# Reading the interface of a minibinder against an AP complex subunit

The target is an AP complex mu/sigma subunit domain-containing protein from Opisthokonta, or possibly one domain of it: MIYCIIGFNTNGENRFYRTYSEIDIEEVKSHFNNKSVSIRYLKNYNAVFHRYANMVIAVCVDKEENLLLVGTIINRLMQTFDLLISNICELNFVYALDRIYEVIDRFIMDGKIIEMEPIKLANALNNE

The starting design is a minibinder of 64 residues: NNEIDEETFEQAISALLQHGLDLSDAEMRRILKQNFDFSEDQLDFVIKQQKIHVRAIRAARAAQ

This is the structural model for those sequences.
Amino acid sequence: MIYCIIGFNTNGENRFYRTYSEIDIEEVKSHFNNKSVSIRYLKNYNAVFHRYANMVIAVCVDKEENLLLVGTIINRLMQTFDLLISNICELNFVYALDRIYEVIDRFIMDGKIIEMEPIKLANALNNE
Amino acid sequence: NNEIDEETFEQAISALLQHGLDLSDAEMRRILKQNFDFSEDQLDFVIKQQKIHVRAIRAARAAQ
């Protein structure tokens, strides 16, 4: 089960987050170590951190969750964000957040992964 | 502490998978110790993750 996904900048400011279980997202963020890619295996959860420029994506999961799958999800989320965010530098900040949450909600529902294909997701979003 | 580089983690899982799906805990520890500089906590974590991954592979094959 995915407990949360957090997007934050390297200054620690939250950009977006979703919680699917009771979890302290600030406690999760405190385990980020400034590495570009890391896994933290803690007592009550595992966390995967991917840094992309000044943005960090953290996914927090239960101890029985498959971390190879989690790493794949983050990579596919980042691929989808790259399709949208690199074009989005010409759009207002509110527009970026709506797209970010729409993408996340297409990948994850109730802490369960429901879509993993960036091309299929991009086609769904573009069909309106 | 309580950390593993994701690239190293993926390499470790790949190394175990190359030896098969039916490895004992002792065989997995031996393979990992020979190829990686893991602490005992890191070994325990990687072995647990390998078992989770093998379970997912077997479930997918049974569903075919």

The site combines a target strand running from V37 to Y41, a loop carrying E64, E65 and N66, and the helix residues L67 and L68. The binder's N-terminus pairs with the strand, while its helices 1 and 3 lay side chains across the site.

All structures and outcomes here come from computation, so they are plausible predictions that no experiment has checked. Each candidate is built from the template, the best design so far, and compared with it.

## D41H

Binder D41, in helix 3, rests against target Y41. What does histidine do here?

Predicted binding is reduced, and the starting design remains the template. The histidine hardly reaches target Y41, and binder N1 loses its backbone hydrogen bond to target R40. Either loss may contribute.

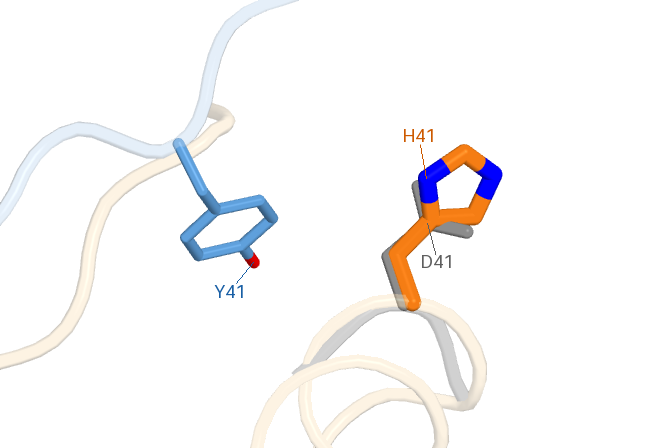
D41H beside target Y41, with the old side chain gray, the new one orange and the target blue. These views use one predicted model apiece and draw its polar contacts as dashes; only those that persist from model to model count as bonds in the text.

## I4M + D41P

Binder I4, in the short strand, pairs its backbone with target I39 and touches I39 and Y41, while binder D41 meets that same tyrosine. How do methionine and proline compare?

The candidate is inferior by the score. The backbone pairing survives, but packing fades at both positions, and binder N1, I13 and Q42 also lose contacts. Methionine may fit the strand poorly, or proline may disturb helix 3.

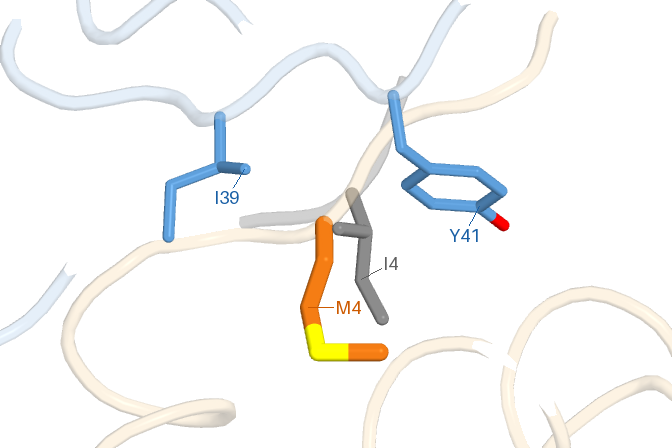
I4M with target I39 and Y41.

## K48N + Q49Y

In helix 3, binder K48 forms a salt bridge with target E64. Binder Q49 hydrogen-bonds to the backbone of target E65 and L67 and leans on L67. What follows from asparagine and tyrosine?

Predicted binding is reduced, and the binder sits differently. Its N48 meets target L68, while its Y49 touches target V37, I39, H50, L68 and G71 and hydrogen-bonds to H50. These contacts apparently do not make up for the lost polar links.

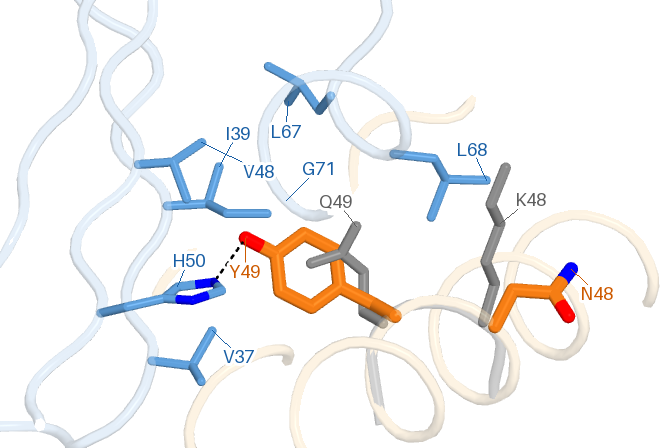
K48N + Q49Y near target V37, I39, H50 and L68, with the old binder laid onto the new pose.

## E3I + D41A

Binder E3, in the strand, hydrogen-bonds to target N33, forms a salt bridge with K35 and touches S38 and R40. Binder D41 contacts target Y41. What if both acids become nonpolar?

By the score, the result is inferior. Isoleucine retains only the packing against target S38 and R40, and alanine scarcely meets target Y41. The cost could come from either position.

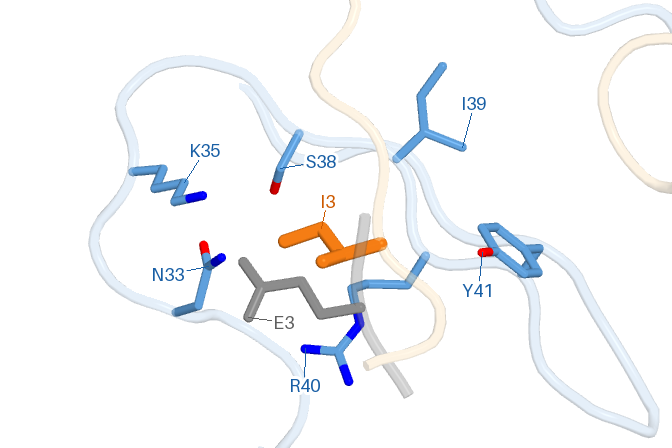
E3I among target N33, K35, S38 and R40.

## Q49F

Binder Q49 bonds to the backbone of target E65 and L67. How does phenylalanine fare in its place?

Predicted binding is greatly reduced. The binder adopts another pose, with the ring against target V37, I39 and V48. Phenylalanine cannot reproduce the amide's hydrogen bonds, which probably help to position helix 3.

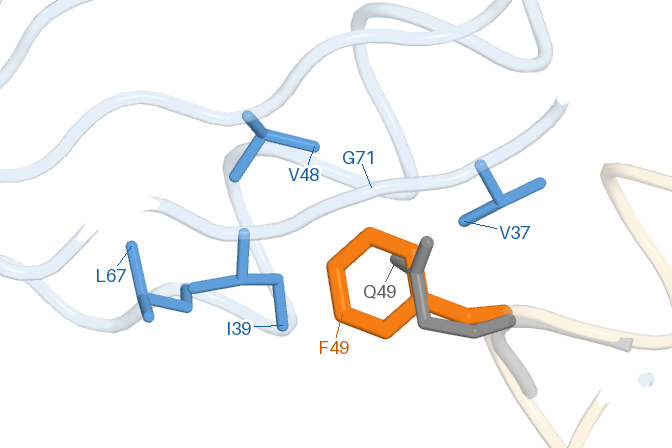
Q49F near target V37, I39 and V48, with the old binder laid onto the new pose.

## E6T + Q49I

Binder E6, in helix 1, touches target V37, I39 and H50 and hydrogen-bonds to H50, while binder Q49 holds the target backbone. What happens with beta-branched residues at both positions?

This candidate is far inferior by the score. The binder cannot be placed reliably, so no contacts explain the result. Q49F makes the loss of glutamine a suspect, though threonine may contribute.

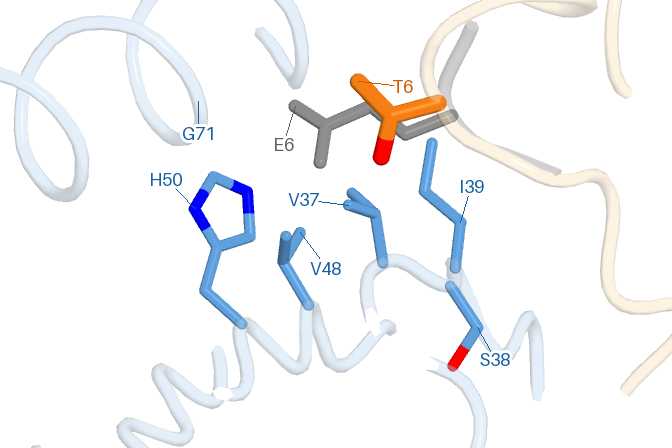
E6T near target V37, I39 and H50, with the variant laid onto the earlier pose.

## E6K

Binder E6 offers an acid to target H50. Does reversing the charge matter?

Predicted binding is essentially unchanged, and the template stays. Lysine loses target H50 but still lies against V37 and I39, suggesting that the hydrogen bond and the negative charge are dispensable.

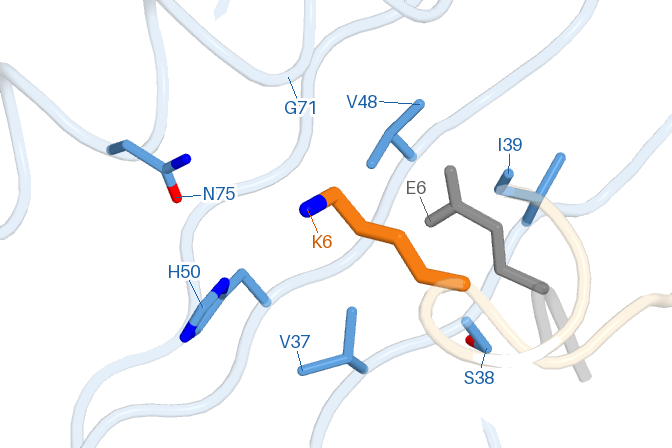
E6K with target V37, I39 and H50.

## F45S

Binder F45, in helix 3, sits against target I39, Y41 and L67. What is the effect of a small, polar serine?

Predicted binding is sharply reduced, and no dependable pose emerges. The ring likely supplies a hydrophobic bridge between the target's strand and helix that serine is too small to provide.

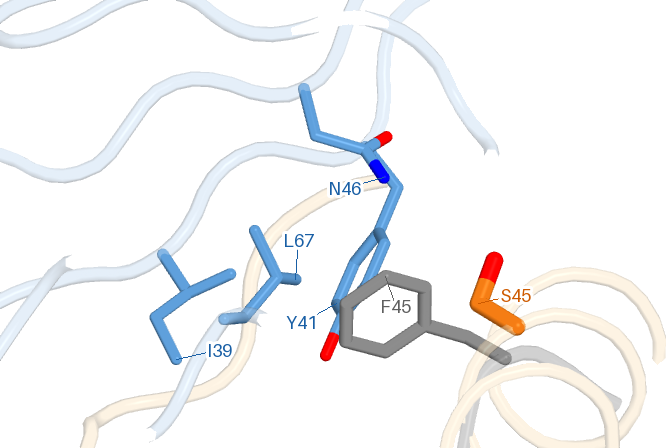
F45S with target I39, Y41, N46 and L67.

## N1G + E10Q

Binder N1 bonds through its backbone to target R40, and binder E10, in helix 1, only grazes target L68. What do glycine and glutamine change?

The candidate is about level by the score and is not kept. Both contacts stay as they were, plausibly because one needs no side chain and the other is marginal.

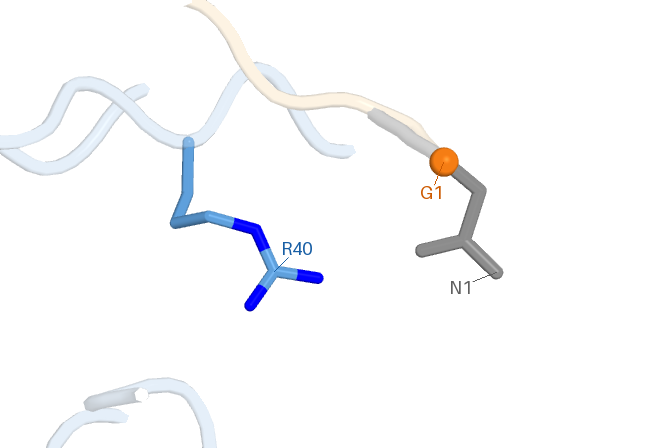
N1G beside target R40.

## E6P + F9Y

In helix 1, binder E6 meets target V37, I39 and H50, and binder F9 meets target I39, L67 and L68. How do proline and tyrosine fit?

Predicted binding is roughly unchanged, so neither is adopted. Proline touches target V37, S38 and I39, and tyrosine keeps the old ring's partners. Binder I52 leaves target N66, and binder Q49 loses its hydrogen bonds, so those bonds alone may not explain glutamine's value.

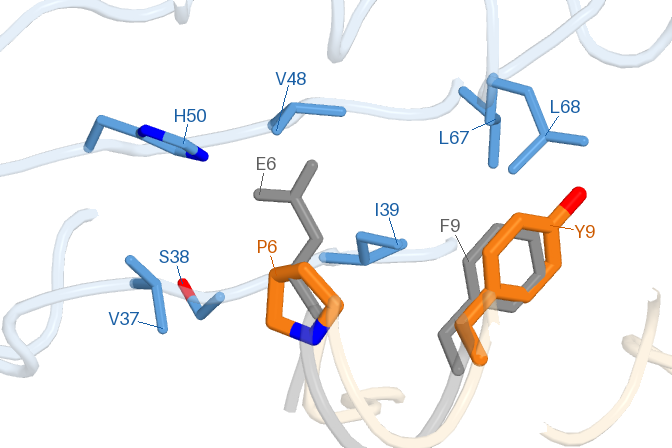
E6P + F9Y with target V37, S38, I39, L67 and L68.

## N2E

Binder N2, in the opening loop, makes backbone hydrogen bonds with target R40 and Y41. Its side chain touches that tyrosine and bonds to its backbone. How does glutamate compare?

By the score the two are comparable, and asparagine stays. Glutamate keeps the backbone bonds and packing and adds contact with target L42. That may offset losing the side-chain bond and the link from binder N1 to target R40.

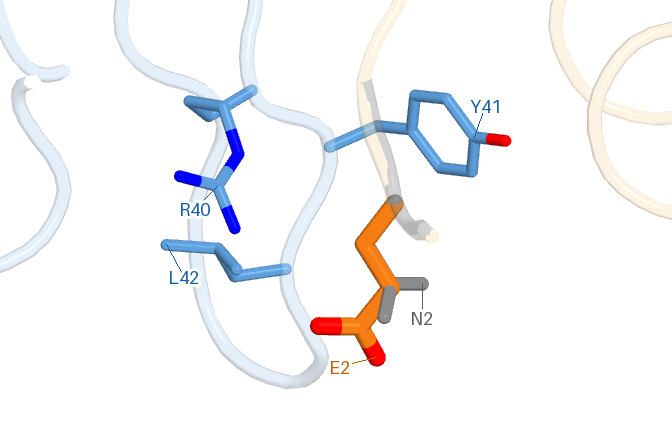
N2E with target R40, Y41 and L42.

## D41Y

Binder D41 lies against target Y41. What if it too becomes a tyrosine?

The candidate is far inferior by the score. The two tyrosines hardly meet, and binder N1 loses its bond to target R40. Histidine shows the same changes, so the contacts do not explain the larger penalty.

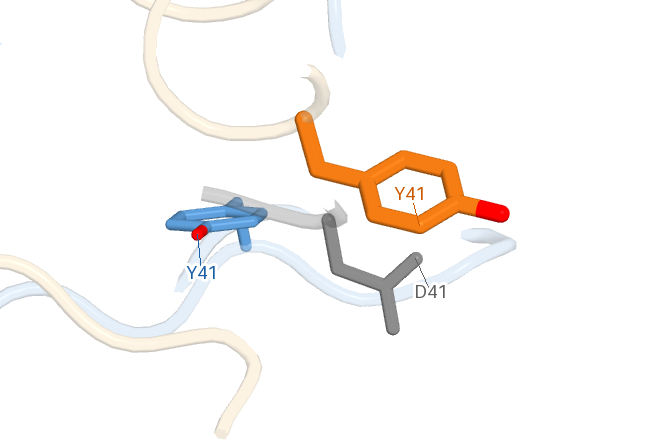
Binder substitution D41Y beside target Y41.

## N2Q + Q49Y

Binder N2 holds target R40 and Y41, and binder Q49 holds target E65 and L67. What comes of a longer amide at the first position and tyrosine at the second?

Predicted binding is greatly reduced. In an altered pose, binder Q2 finds no lasting partner, while binder Y49 touches target V37, H50, L68 and G71 and bonds to H50. Each candidate with a ring at 49 shifts pose, suggesting that rings do not fit the original arrangement.

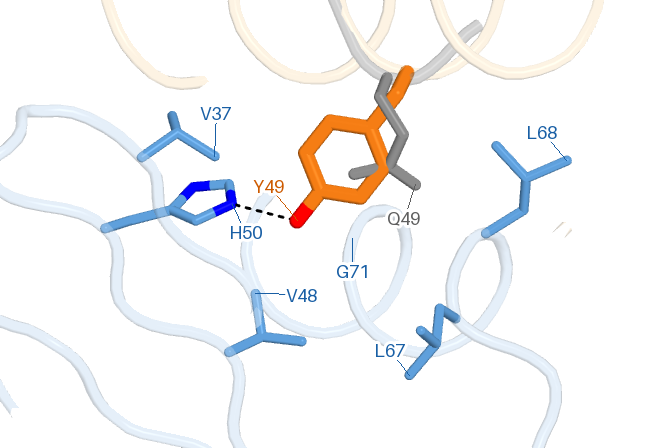
Q49Y near target V37, H50, L68 and G71, with the old binder laid onto the new pose.

## E6F

Binder E6 lies over target V37 and I39 while bonding to H50. What does phenylalanine do here?

Predicted binding is improved, and E6F enters the template. Binder F6 gives up target H50, keeps V37 and I39, and reaches V48, L67 and G71. Its backbone also pairs with target V37, although binder I4 stops packing against target I39. The ring probably fills a hydrophobic patch that glutamate, lysine and proline only partly cover.

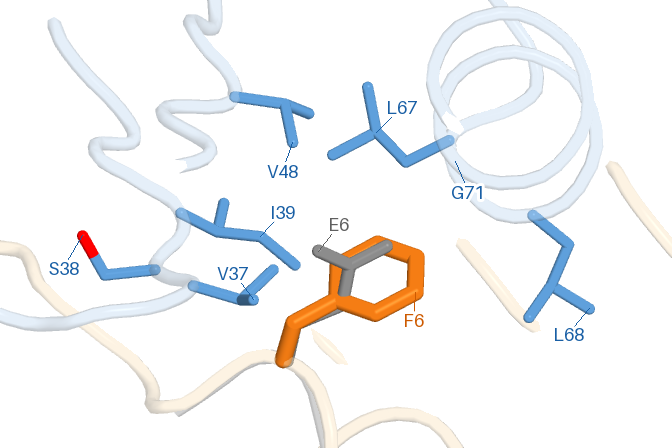
E6F among target V37, I39, V48, L67 and G71.

## K48R + H53Q

In helix 3, binder K48 pairs with target E64, and binder H53 rests on target L68. Do arginine and glutamine make a difference?

Predicted binding is about the same, and neither is carried forward. Arginine preserves the salt bridge, while glutamine keeps target L68 and adds a hydrogen bond to N66. That bond may gain little over bonding to water.

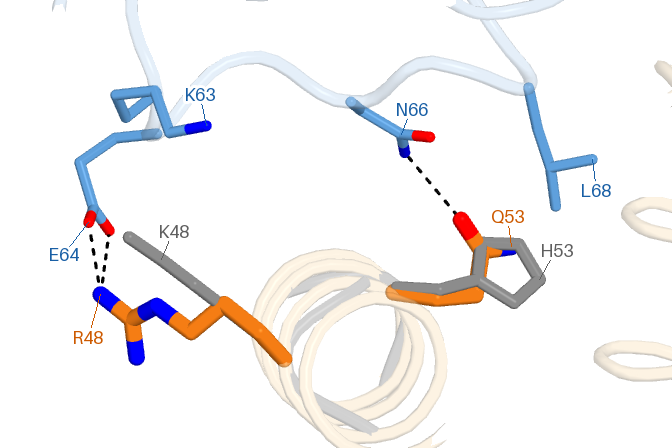
K48R + H53Q with target K63, E64, N66 and L68.

## Q42L + A56Q

In the template, binder Q42 touches target Y41 and bonds to it through its own backbone. Farther along helix 3, binder A56 just brushes target N66. What do leucine and glutamine bring?

The candidate is superior by the score and becomes the template. Leucine lies against target Y41 without the hydrogen bond, while binder Q56 touches and bonds to target N66. Binder H53 also gains a bond to that asparagine, and binder I4 shifts its packing from target Y41 to I39. Nonpolar contact with the ring and polar contact with the loop may both help, but their shares cannot be separated.

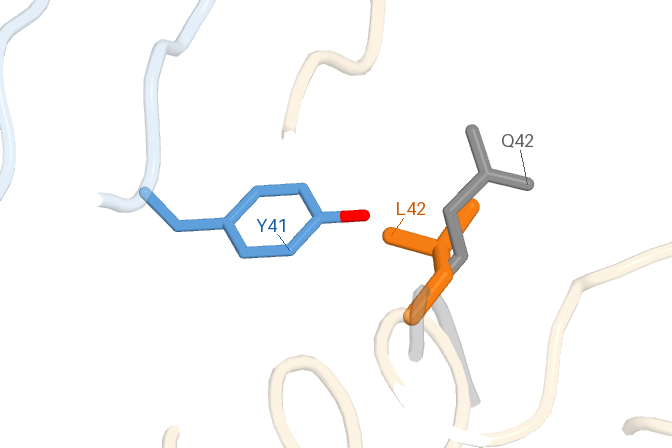
Q42L beside target Y41.

## F6Y

Binder F6 covers target V37, I39, V48, L67 and G71. What does adding a hydroxyl do?

Predicted binding is practically unchanged, so phenylalanine stays. Tyrosine keeps most contacts, trading packing against target L67 for hydrogen bonds to the backbone of L67 and L68. The shared ring seems to be what counts.

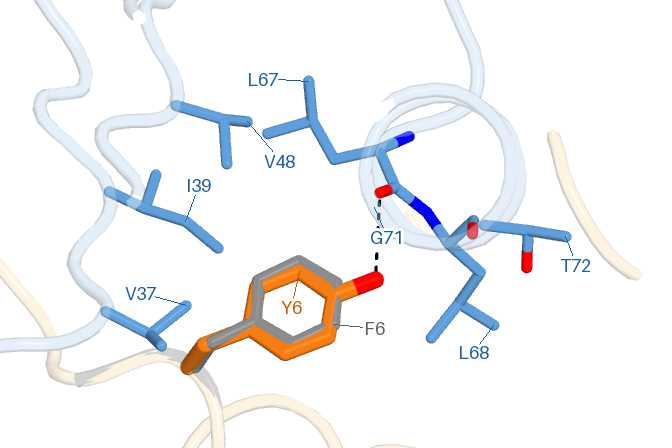
F6Y among target V37, I39, V48, L67, L68 and G71.

## E6F + Q42L + A56Q

The best design overall carries these substitutions, is far superior to the start by the score, and has a confidently predicted interface: NNEIDFETFEQAISALLQHGLDLSDAEMRRILKQNFDFSEDLLDFVIKQQKIHVRQIRAARAAQ

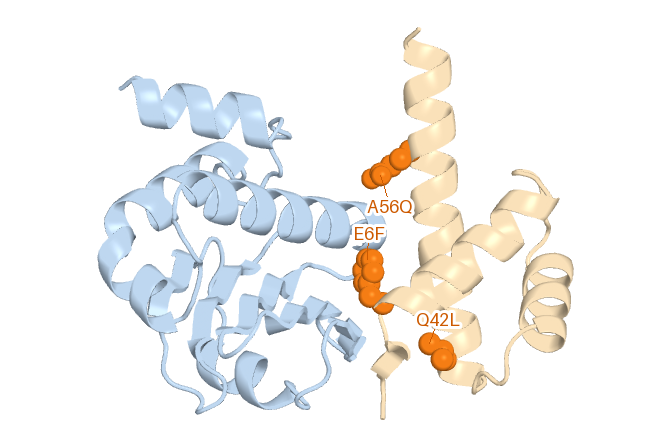
The final complex, with the target pale blue, the binder pale orange and the side chains of E6F + Q42L + A56Q as orange spheres.

## What this target wants

The predictions favor aromatic residues at binder positions 6, 9 and 45, covering the hydrophobic surface around target I39 and L67. Phenylalanine or tyrosine serves at 6, and apparently at 9. Alongside, binder positions 2 and 4 pair with the target strand through the backbone, and binder E3 complements target K35.

At the target loop, they favor polar partners on the binder: a positive charge at 48 for target E64, glutamine at 49 for the backbone, and hydrogen-bonding residues at 53 and 56 for target N66. Glutamine at 56 is supported only together with leucine at 42.

They disfavor shrinking binder F45 to serine, putting aromatic or other hydrophobic residues at 49, and replacing binder D41, especially with tyrosine. E3I and I4M also warrant caution, although each appears only alongside a substitution at 41.